# Designing a minibinder against a thioredoxin domain

The target is a thioredoxin domain-containing protein from the Terrabacteria group, and the sequence here may be a single domain of it.

Target sequence: MKIIKISALWCPACLITNKAIDKIKEEQNIEVENLDYDFDEDEVKKYNVGTTLPVLIFMDQDKELFRLIGEKNYEEIMKAVGDVK

Starting minibinder, 73 residues: SEEIEELIEEVMNKFKEATFLLKRKGASKEHKEELLDLFYEFDKAVIDGRASREFLEEMMRRVDRIMEAVANQ

The predicted pose of the binder on its target:
């Protein structure tokens, strides 16, 4: 499982999610790819994100399993992962 | 503290300003990467509880230097 995190430097909600993802990355040894909404536009366009940030896209190799949109804490992310399994 | 939280907000506003300037000016890949690396350093310090007043004030100065370099090219 790999997580694509789409965030922006102007996005305070992204700080909350960054903290949660940092914890998950350490605990689960999960790969996280960071894309910046403003500086990685060509890559970000491939995922058809709207204007609400952050966006977390959960990948199995090249397939999107699901995505989370907006501010998420650790517990919300872990619940979403658990519900998919 | 309230002072640190206000400074974090000021740093965030500085990064917002820098993002829009770099986009407007068509900044080089190197300047964009420098700003992103600086934000990573800031974000990690906040997450780890290491963001002192001195650190945050220096962050703002470093963002300003990037903006000056881009504005003057």

The target's site combines loop residues (Leu9, Trp10, Cys11, Asp36, Asp38 and Phe39) with helical ones (Pro12, Leu15, Asn18, Lys19, Asp22 and Glu41). The binder faces it with helices 1 and 2.

All structures and binding outcomes here are computed predictions rather than measurements. Each mutant is compared with the parent sequence, the best design up to that point.

## 1. Positions 16 and 20

Changing lysine 16 to isoleucine and phenylalanine 20 to asparagine is strongly disfavored by the calculation. In helix 1 of the parent, Lys16 rests against target Trp10, and Phe20 grazes the same residue. The mutant cannot be placed reliably on the target, and the effects of the two replacements cannot be separated.

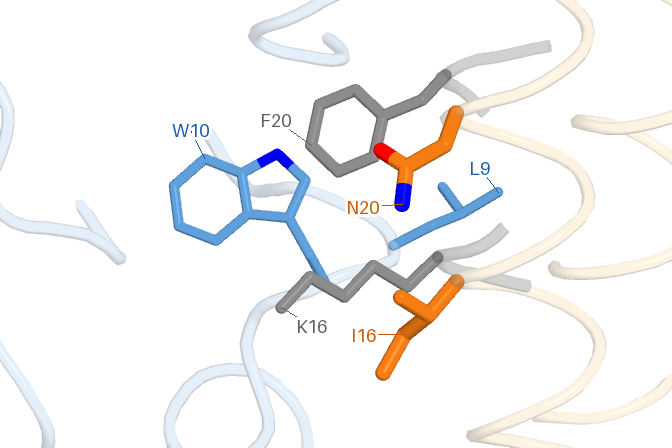
Lysine 16 to isoleucine and phenylalanine 20 to asparagine near target Leu9 and Trp10, with old side chains gray, new ones orange and target residues blue. Here and below, any dashes link polar atoms that lie close in one sampled model; the discussion ignores those that don't recur across predictions.

## 2. Position 39

Binder phenylalanine 39 to asparagine is predicted to be harmless but brings no gain, so the parent sequence stays. This helix 2 position keeps its contact with target Leu9 and loses Leu15. New contacts elsewhere, including binder Met12 with target Pro12 and binder Asp43 with target Leu15, may compensate for the missing ring.

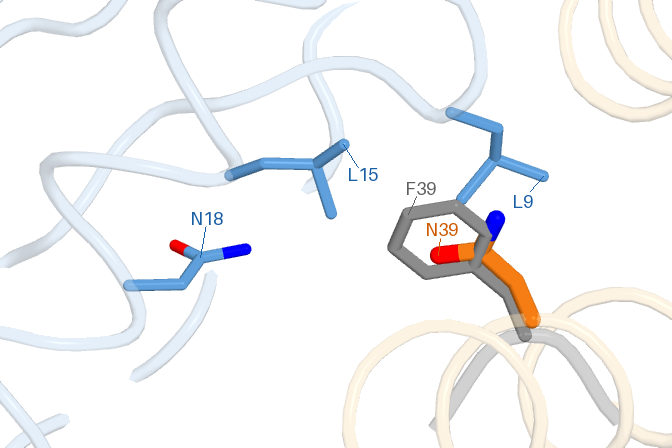
Binder phenylalanine 39 to asparagine, with target Leu9, Leu15 and Asn18.

## 3. Positions 12 and 19

With methionine 12 to valine and threonine 19 to isoleucine, predicted affinity decreases sharply. On the parent's helix 1, Met12 touches target Leu15, while Thr19 sits among target Trp10, Asp38 and Phe39. No dependable binding arrangement emerges for the mutant. Shorter reach at position 12 or extra bulk at 19 could be responsible.

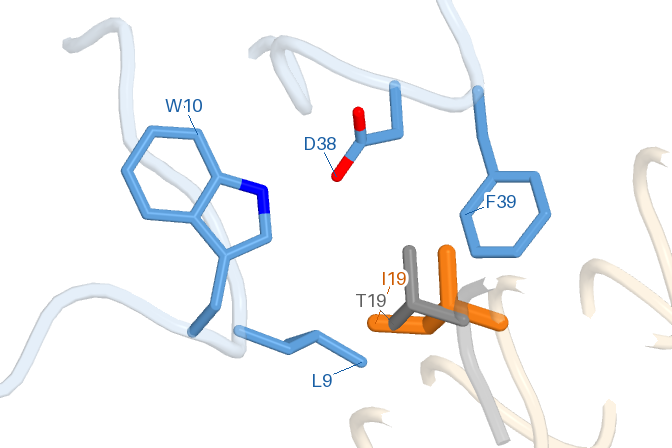
Threonine 19 to isoleucine, with target Leu9, Trp10, Asp38 and Phe39.

## 4. Positions 16 and 19

The mutant combining lysine 16 to glycine and threonine 19 to valine outperforms the parent in silico, and both replacements are carried forward. Binder Val19 keeps threonine's contacts with target Trp10, Asp38 and Phe39 and adds Leu9, while binder Gly16 only brushes Trp10. Binder Met12 now reaches target Cys11 and Pro12, and binder Phe42 meets target Leu15.

Valine has threonine's shape with a methyl in place of the hydroxyl, which plausibly suits these largely nonpolar neighbors. Glycine may let the helix settle closer. Neither replacement is tested alone, so the credit belongs to the pair.

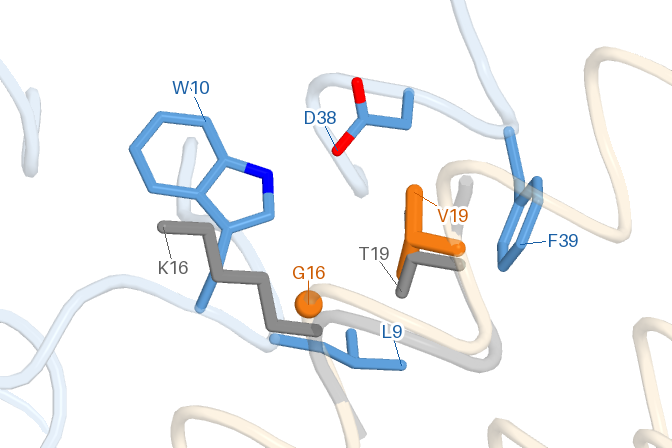
Threonine 19 to valine and lysine 16 to glycine, with target Leu9, Trp10, Asp38 and Phe39.

## 5. Positions 12 and 47

Methionine 12 to tryptophan with isoleucine 47 to asparagine makes the modelled interaction much weaker. The parent's Met12 lies against target Trp10, Cys11, Pro12 and Leu15, and its Ile47, on helix 2, against target Asn18 and Lys19. The mutant's placement is uncertain. A rigid indole may not fit where flexible methionine does, though the asparagine could also contribute.

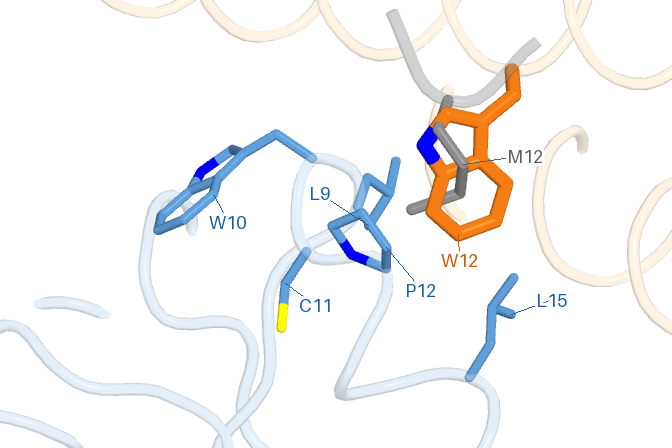
Methionine 12 to tryptophan, with target Leu9, Trp10, Cys11, Pro12 and Leu15.

## 6. Position 36

Leucine 36 to isoleucine underperforms in silico. From helix 2, binder Leu36 touches target Leu9, Asp36 and Phe39, of which isoleucine retains only Phe39. The two side chains are isomers, so shape is the likely cause: isoleucine branches nearer the backbone and has less bulk at its tip.

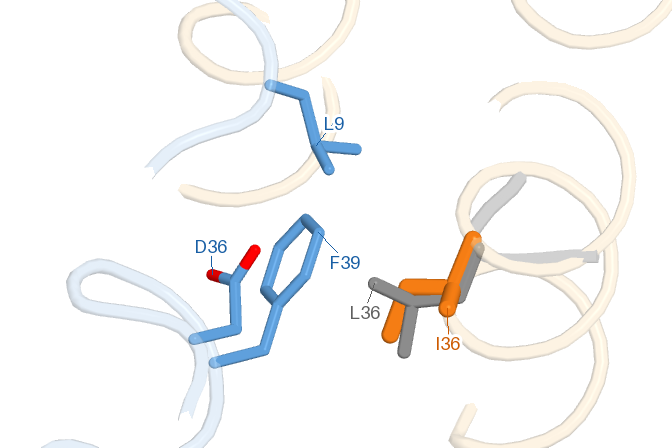
Binder leucine 36 to isoleucine, with target Leu9, Asp36 and Phe39.

## 7. Position 8

Isoleucine 8 to leucine leaves predicted affinity essentially unchanged and is not kept. Binder Ile8, on helix 1, just skims target Leu15, and leucine makes no consistent contact. The position appears to lie at the edge of the interface.

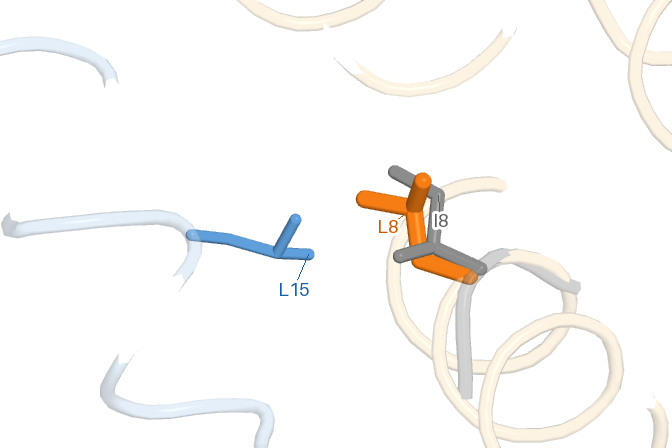
Isoleucine 8 to leucine, with target Leu15.

## 8. Position 35

Leucine 35 to alanine is predicted to be harmful. Binder Leu35, on helix 2, presses against target Leu9 and Phe39, whereas alanine hardly reaches Leu9. Neighboring binder Leu36 also loses target Leu9. A lone methyl group seems too small to cover this hydrophobic patch.

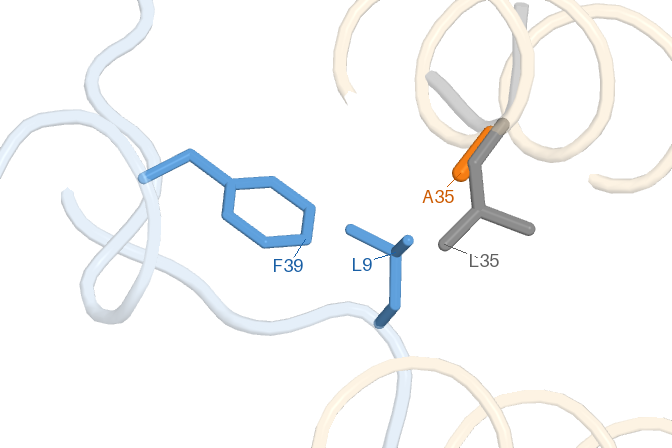
Leucine 35 to alanine, with target Leu9 and Phe39.

## 9. Position 15

Phenylalanine 15 to tryptophan greatly decreases predicted affinity. Either ring extends from helix 1 to meet target Leu9, so the contacts do not explain the loss. The larger ring may be hard to accommodate.

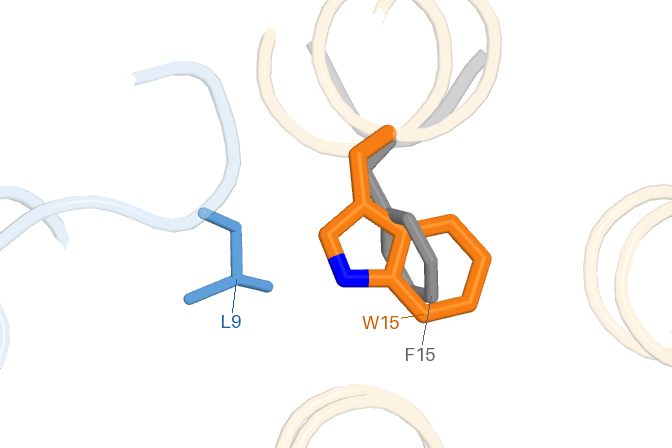
Phenylalanine 15 to tryptophan, with target Leu9.

## 10. Position 39

The calculation strongly disfavors binder phenylalanine 39 to leucine. The parent's ring spans target Leu9 and Leu15, and the mutant has no well-defined position on the target. A simple need for an aromatic or hydrophobic residue cannot be the reason, because asparagine is tolerated in mutant 2. That mutant has a different parent, so context may matter.

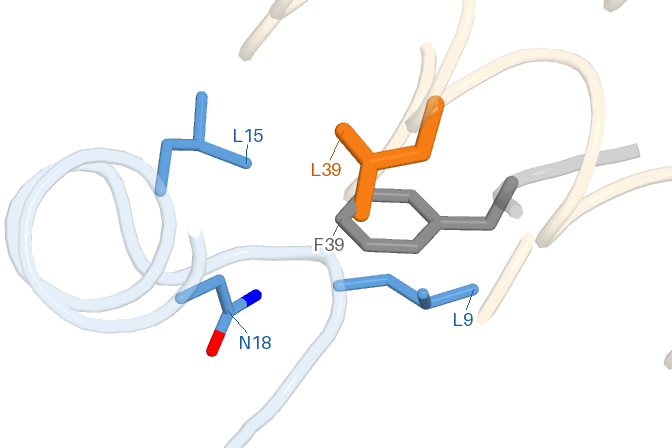
Binder phenylalanine 39 to leucine, with target Leu9, Leu15 and Asn18.

## 11. Position 36

On changing leucine 36 to valine, the modelled interaction gets weaker. Like isoleucine, valine keeps target Phe39 but loses target Leu9 and Asp36. Both branch at the beta carbon, which supports the inference that leucine's more distant fork fits this spot.

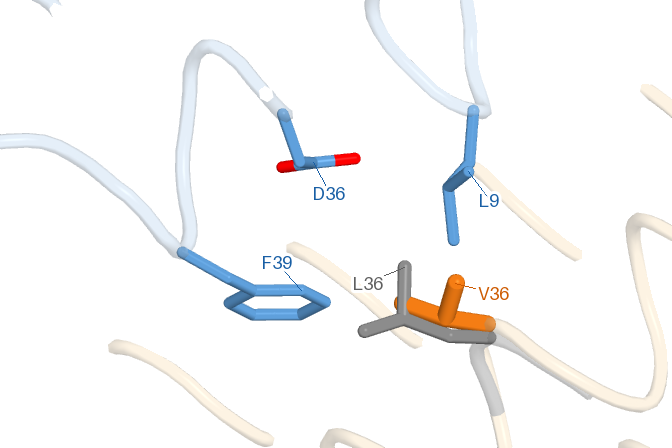
Binder leucine 36 to valine, with target Leu9, Asp36 and Phe39.

## 12. Position 47

With isoleucine 47 to glutamine, predicted affinity increases, and this mutant becomes the parent sequence. Binder Gln47 stays against target Lys19, gives up target Asn18 and forms a hydrogen bond to target Asp22. Binder Asp43 also gains contact with target Leu15. A long, neutral hydrogen bond donor probably suits this polar stretch of helix better than a hydrocarbon does.

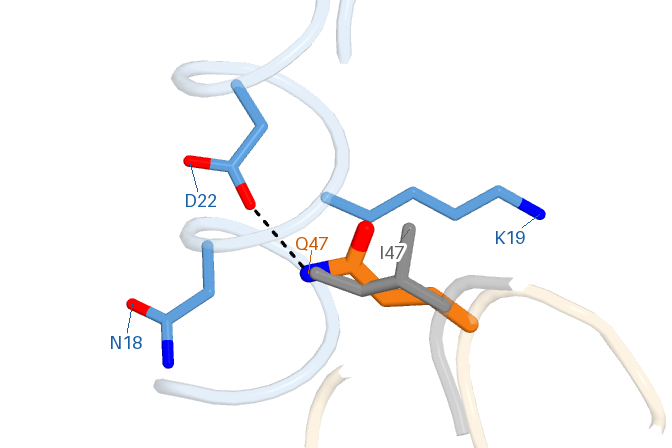
Isoleucine 47 to glutamine, with target Asn18, Lys19 and Asp22.

## 13. Positions 12 and 15

Methionine 12 to valine together with phenylalanine 15 to tryptophan underperforms badly in silico. Binder Val12 holds target Trp10 and Pro12 but loses Cys11 and Leu15, while binder Trp15 still meets target Leu9. The tryptophan alone causes a large predicted loss in mutant 9, so valine's share is unclear.

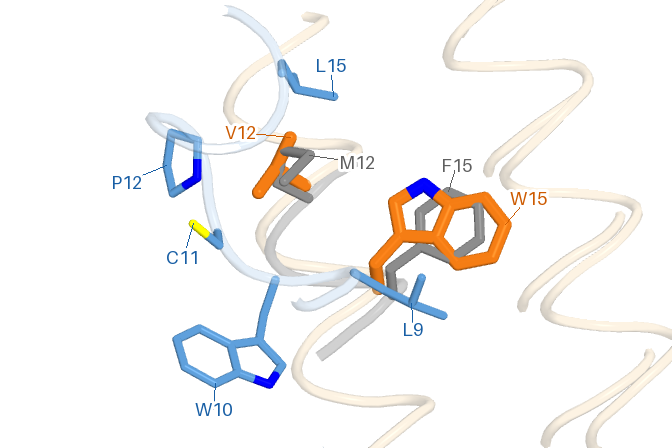
Methionine 12 to valine and phenylalanine 15 to tryptophan, with target Leu9, Trp10, Cys11, Pro12 and Leu15.

## 14. Position 42

Phenylalanine 42 to isoleucine is predicted to be very harmful. Binder Phe42 reaches from helix 2 to target Leu15, whereas isoleucine has no lasting contact with the target. The shorter side chain probably leaves that leucine less well buried.

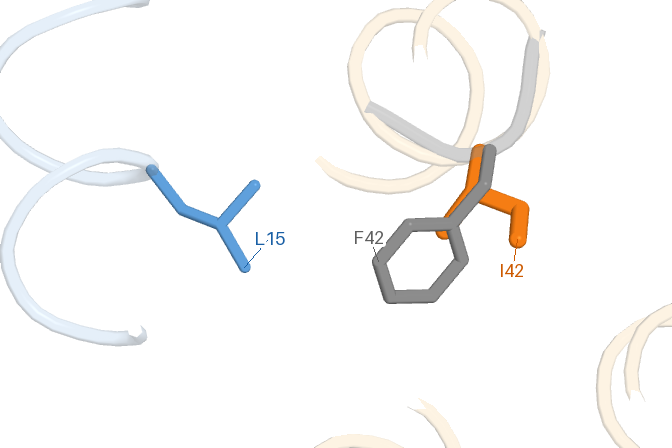
Phenylalanine 42 to isoleucine, with target Leu15.

## 15. Positions 12 and 35

The combination of methionine 12 to glutamine and leucine 35 to glutamate is disfavored by the calculation. Binder Gln12 forms hydrogen bonds to the backbone of target Leu9 and Cys11 and still touches Trp10 and Leu15, but loses Pro12. Binder Glu35 remains against target Leu9 and Phe39, placing a charge on a nonpolar surface. Stripping water from these polar groups may cost more than the new bonds return.

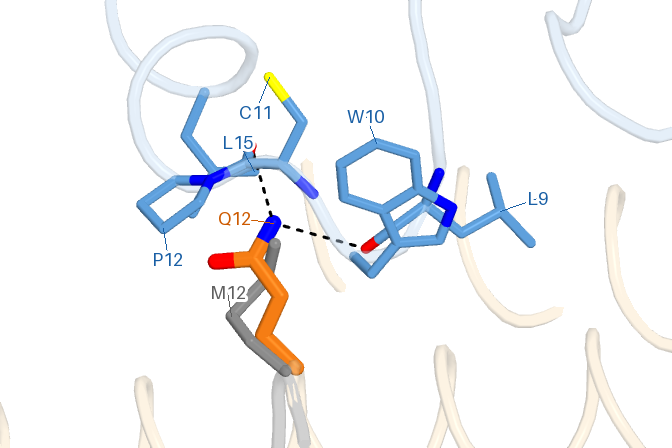
Methionine 12 to glutamine, with target Leu9, Trp10, Cys11, Pro12 and Leu15.

## 16. Positions 16 and 32

After glycine 16 to alanine and lysine 32 to phenylalanine, the modelled interaction gets far weaker. Binder Ala16 leans on target Trp10, and binder Phe32, on helix 2, touches target Phe39 as the lysine does. However, binder Val19, Leu22 and Leu35 all lose target Phe39. Added bulk at either position may disturb the cluster around that ring.

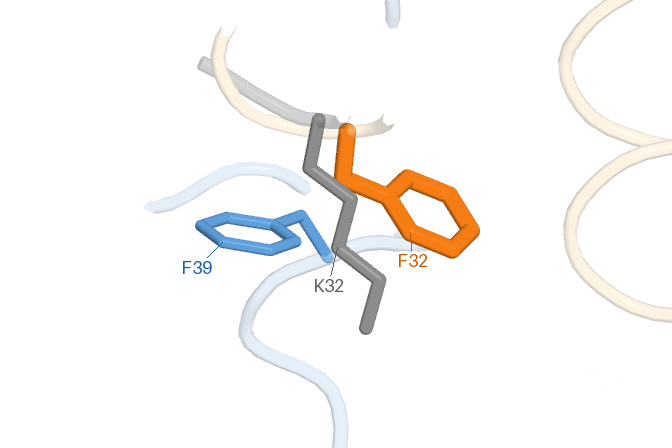
Lysine 32 to phenylalanine, with target Phe39.

## 17. Positions 43 and 47

Aspartate 43 to histidine with glutamine 47 to phenylalanine brings a large decrease in predicted affinity. On helix 2, His43 still touches target Leu15 and Asn18, and Phe47 target Lys19, but the hydrogen bonds to target Asn18 and Asp22 disappear. Binder Lys44 loses its salt bridge to Asp22, and binder Phe39 and Phe42 lose target Leu15. The rings appear to disrupt both the polar network and the packing beside it.

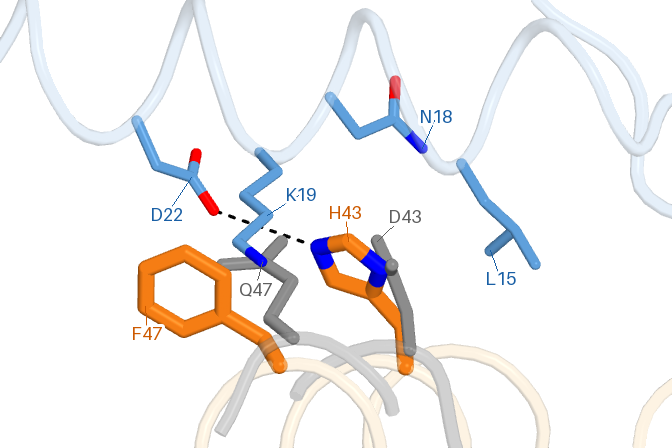
Aspartate 43 to histidine and glutamine 47 to phenylalanine, with target Leu15, Asn18, Lys19 and Asp22.

## 18. Positions 39 and 43

Binder phenylalanine 39 to valine plus aspartate 43 to phenylalanine is heavily disfavored by the calculation. In the parent, Phe39 covers target Leu9 and Leu15, and Asp43 forms a hydrogen bond to target Asn18. The mutant yields no trustworthy complex. Losing the ring, losing the bond or crowding at position 43 could each play a part.

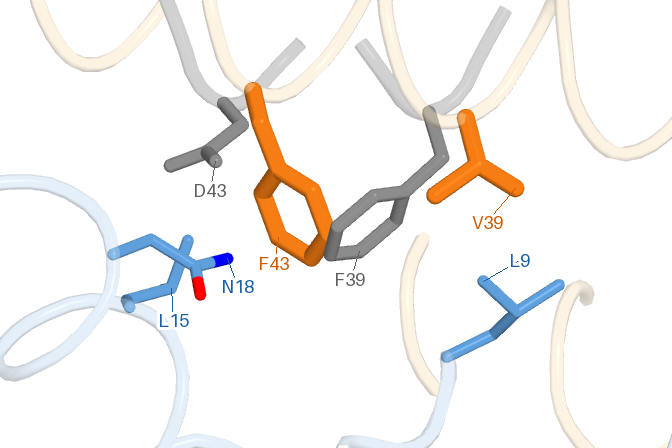
Binder aspartate 43 to phenylalanine and phenylalanine 39 to valine, with target Leu9, Leu15 and Asn18.

## The resulting design

The best design is mutant 12, which carries lysine 16 to glycine, threonine 19 to valine and isoleucine 47 to glutamine. It far outperforms the starting design in silico, and its interface is predicted with confidence.

Final sequence: SEEIEELIEEVMNKFGEAVFLLKRKGASKEHKEELLDLFYEFDKAVQDGRASREFLEEMMRRVDRIMEAVANQ

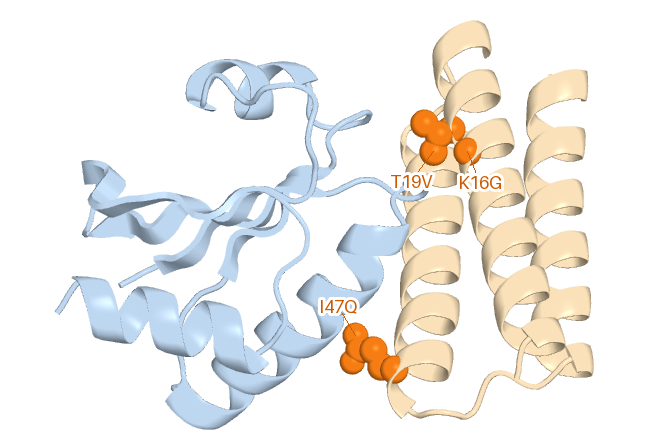
The final complex, with the target pale blue, the binder pale orange and side chains that differ from the start as orange spheres.

## What this target wants from a binder

The predictions favor a closely fitted hydrophobic surface over target Leu9, Trp10, Leu15 and Phe39. Binder helix 1 supplies flexible Met12, Phe15, compact Val19 paired with Gly16, and Leu22. Helix 2 supplies Leu35, Leu36, Phe39 and Phe42, with Lys32 also lying against target Phe39.

Around this core, they favor polar partners: binder Asp43 for target Asn18, and binder Gln47 for target Asp22. Salt bridges join binder Lys44 to target Asp22 and binder Lys23 to target Asp38 and Glu41, although neither lysine is tested by replacement.

In the binder, the calculations argue against tryptophan at 15, alanine at 35, beta-branched residues at 36, leucine at 39 and isoleucine at 42. Less certainly, since the evidence comes from paired replacements, they discourage changing Met12, adding bulk at 16, 19 or 32, placing a charge at 35, and putting rings at 43 and 47.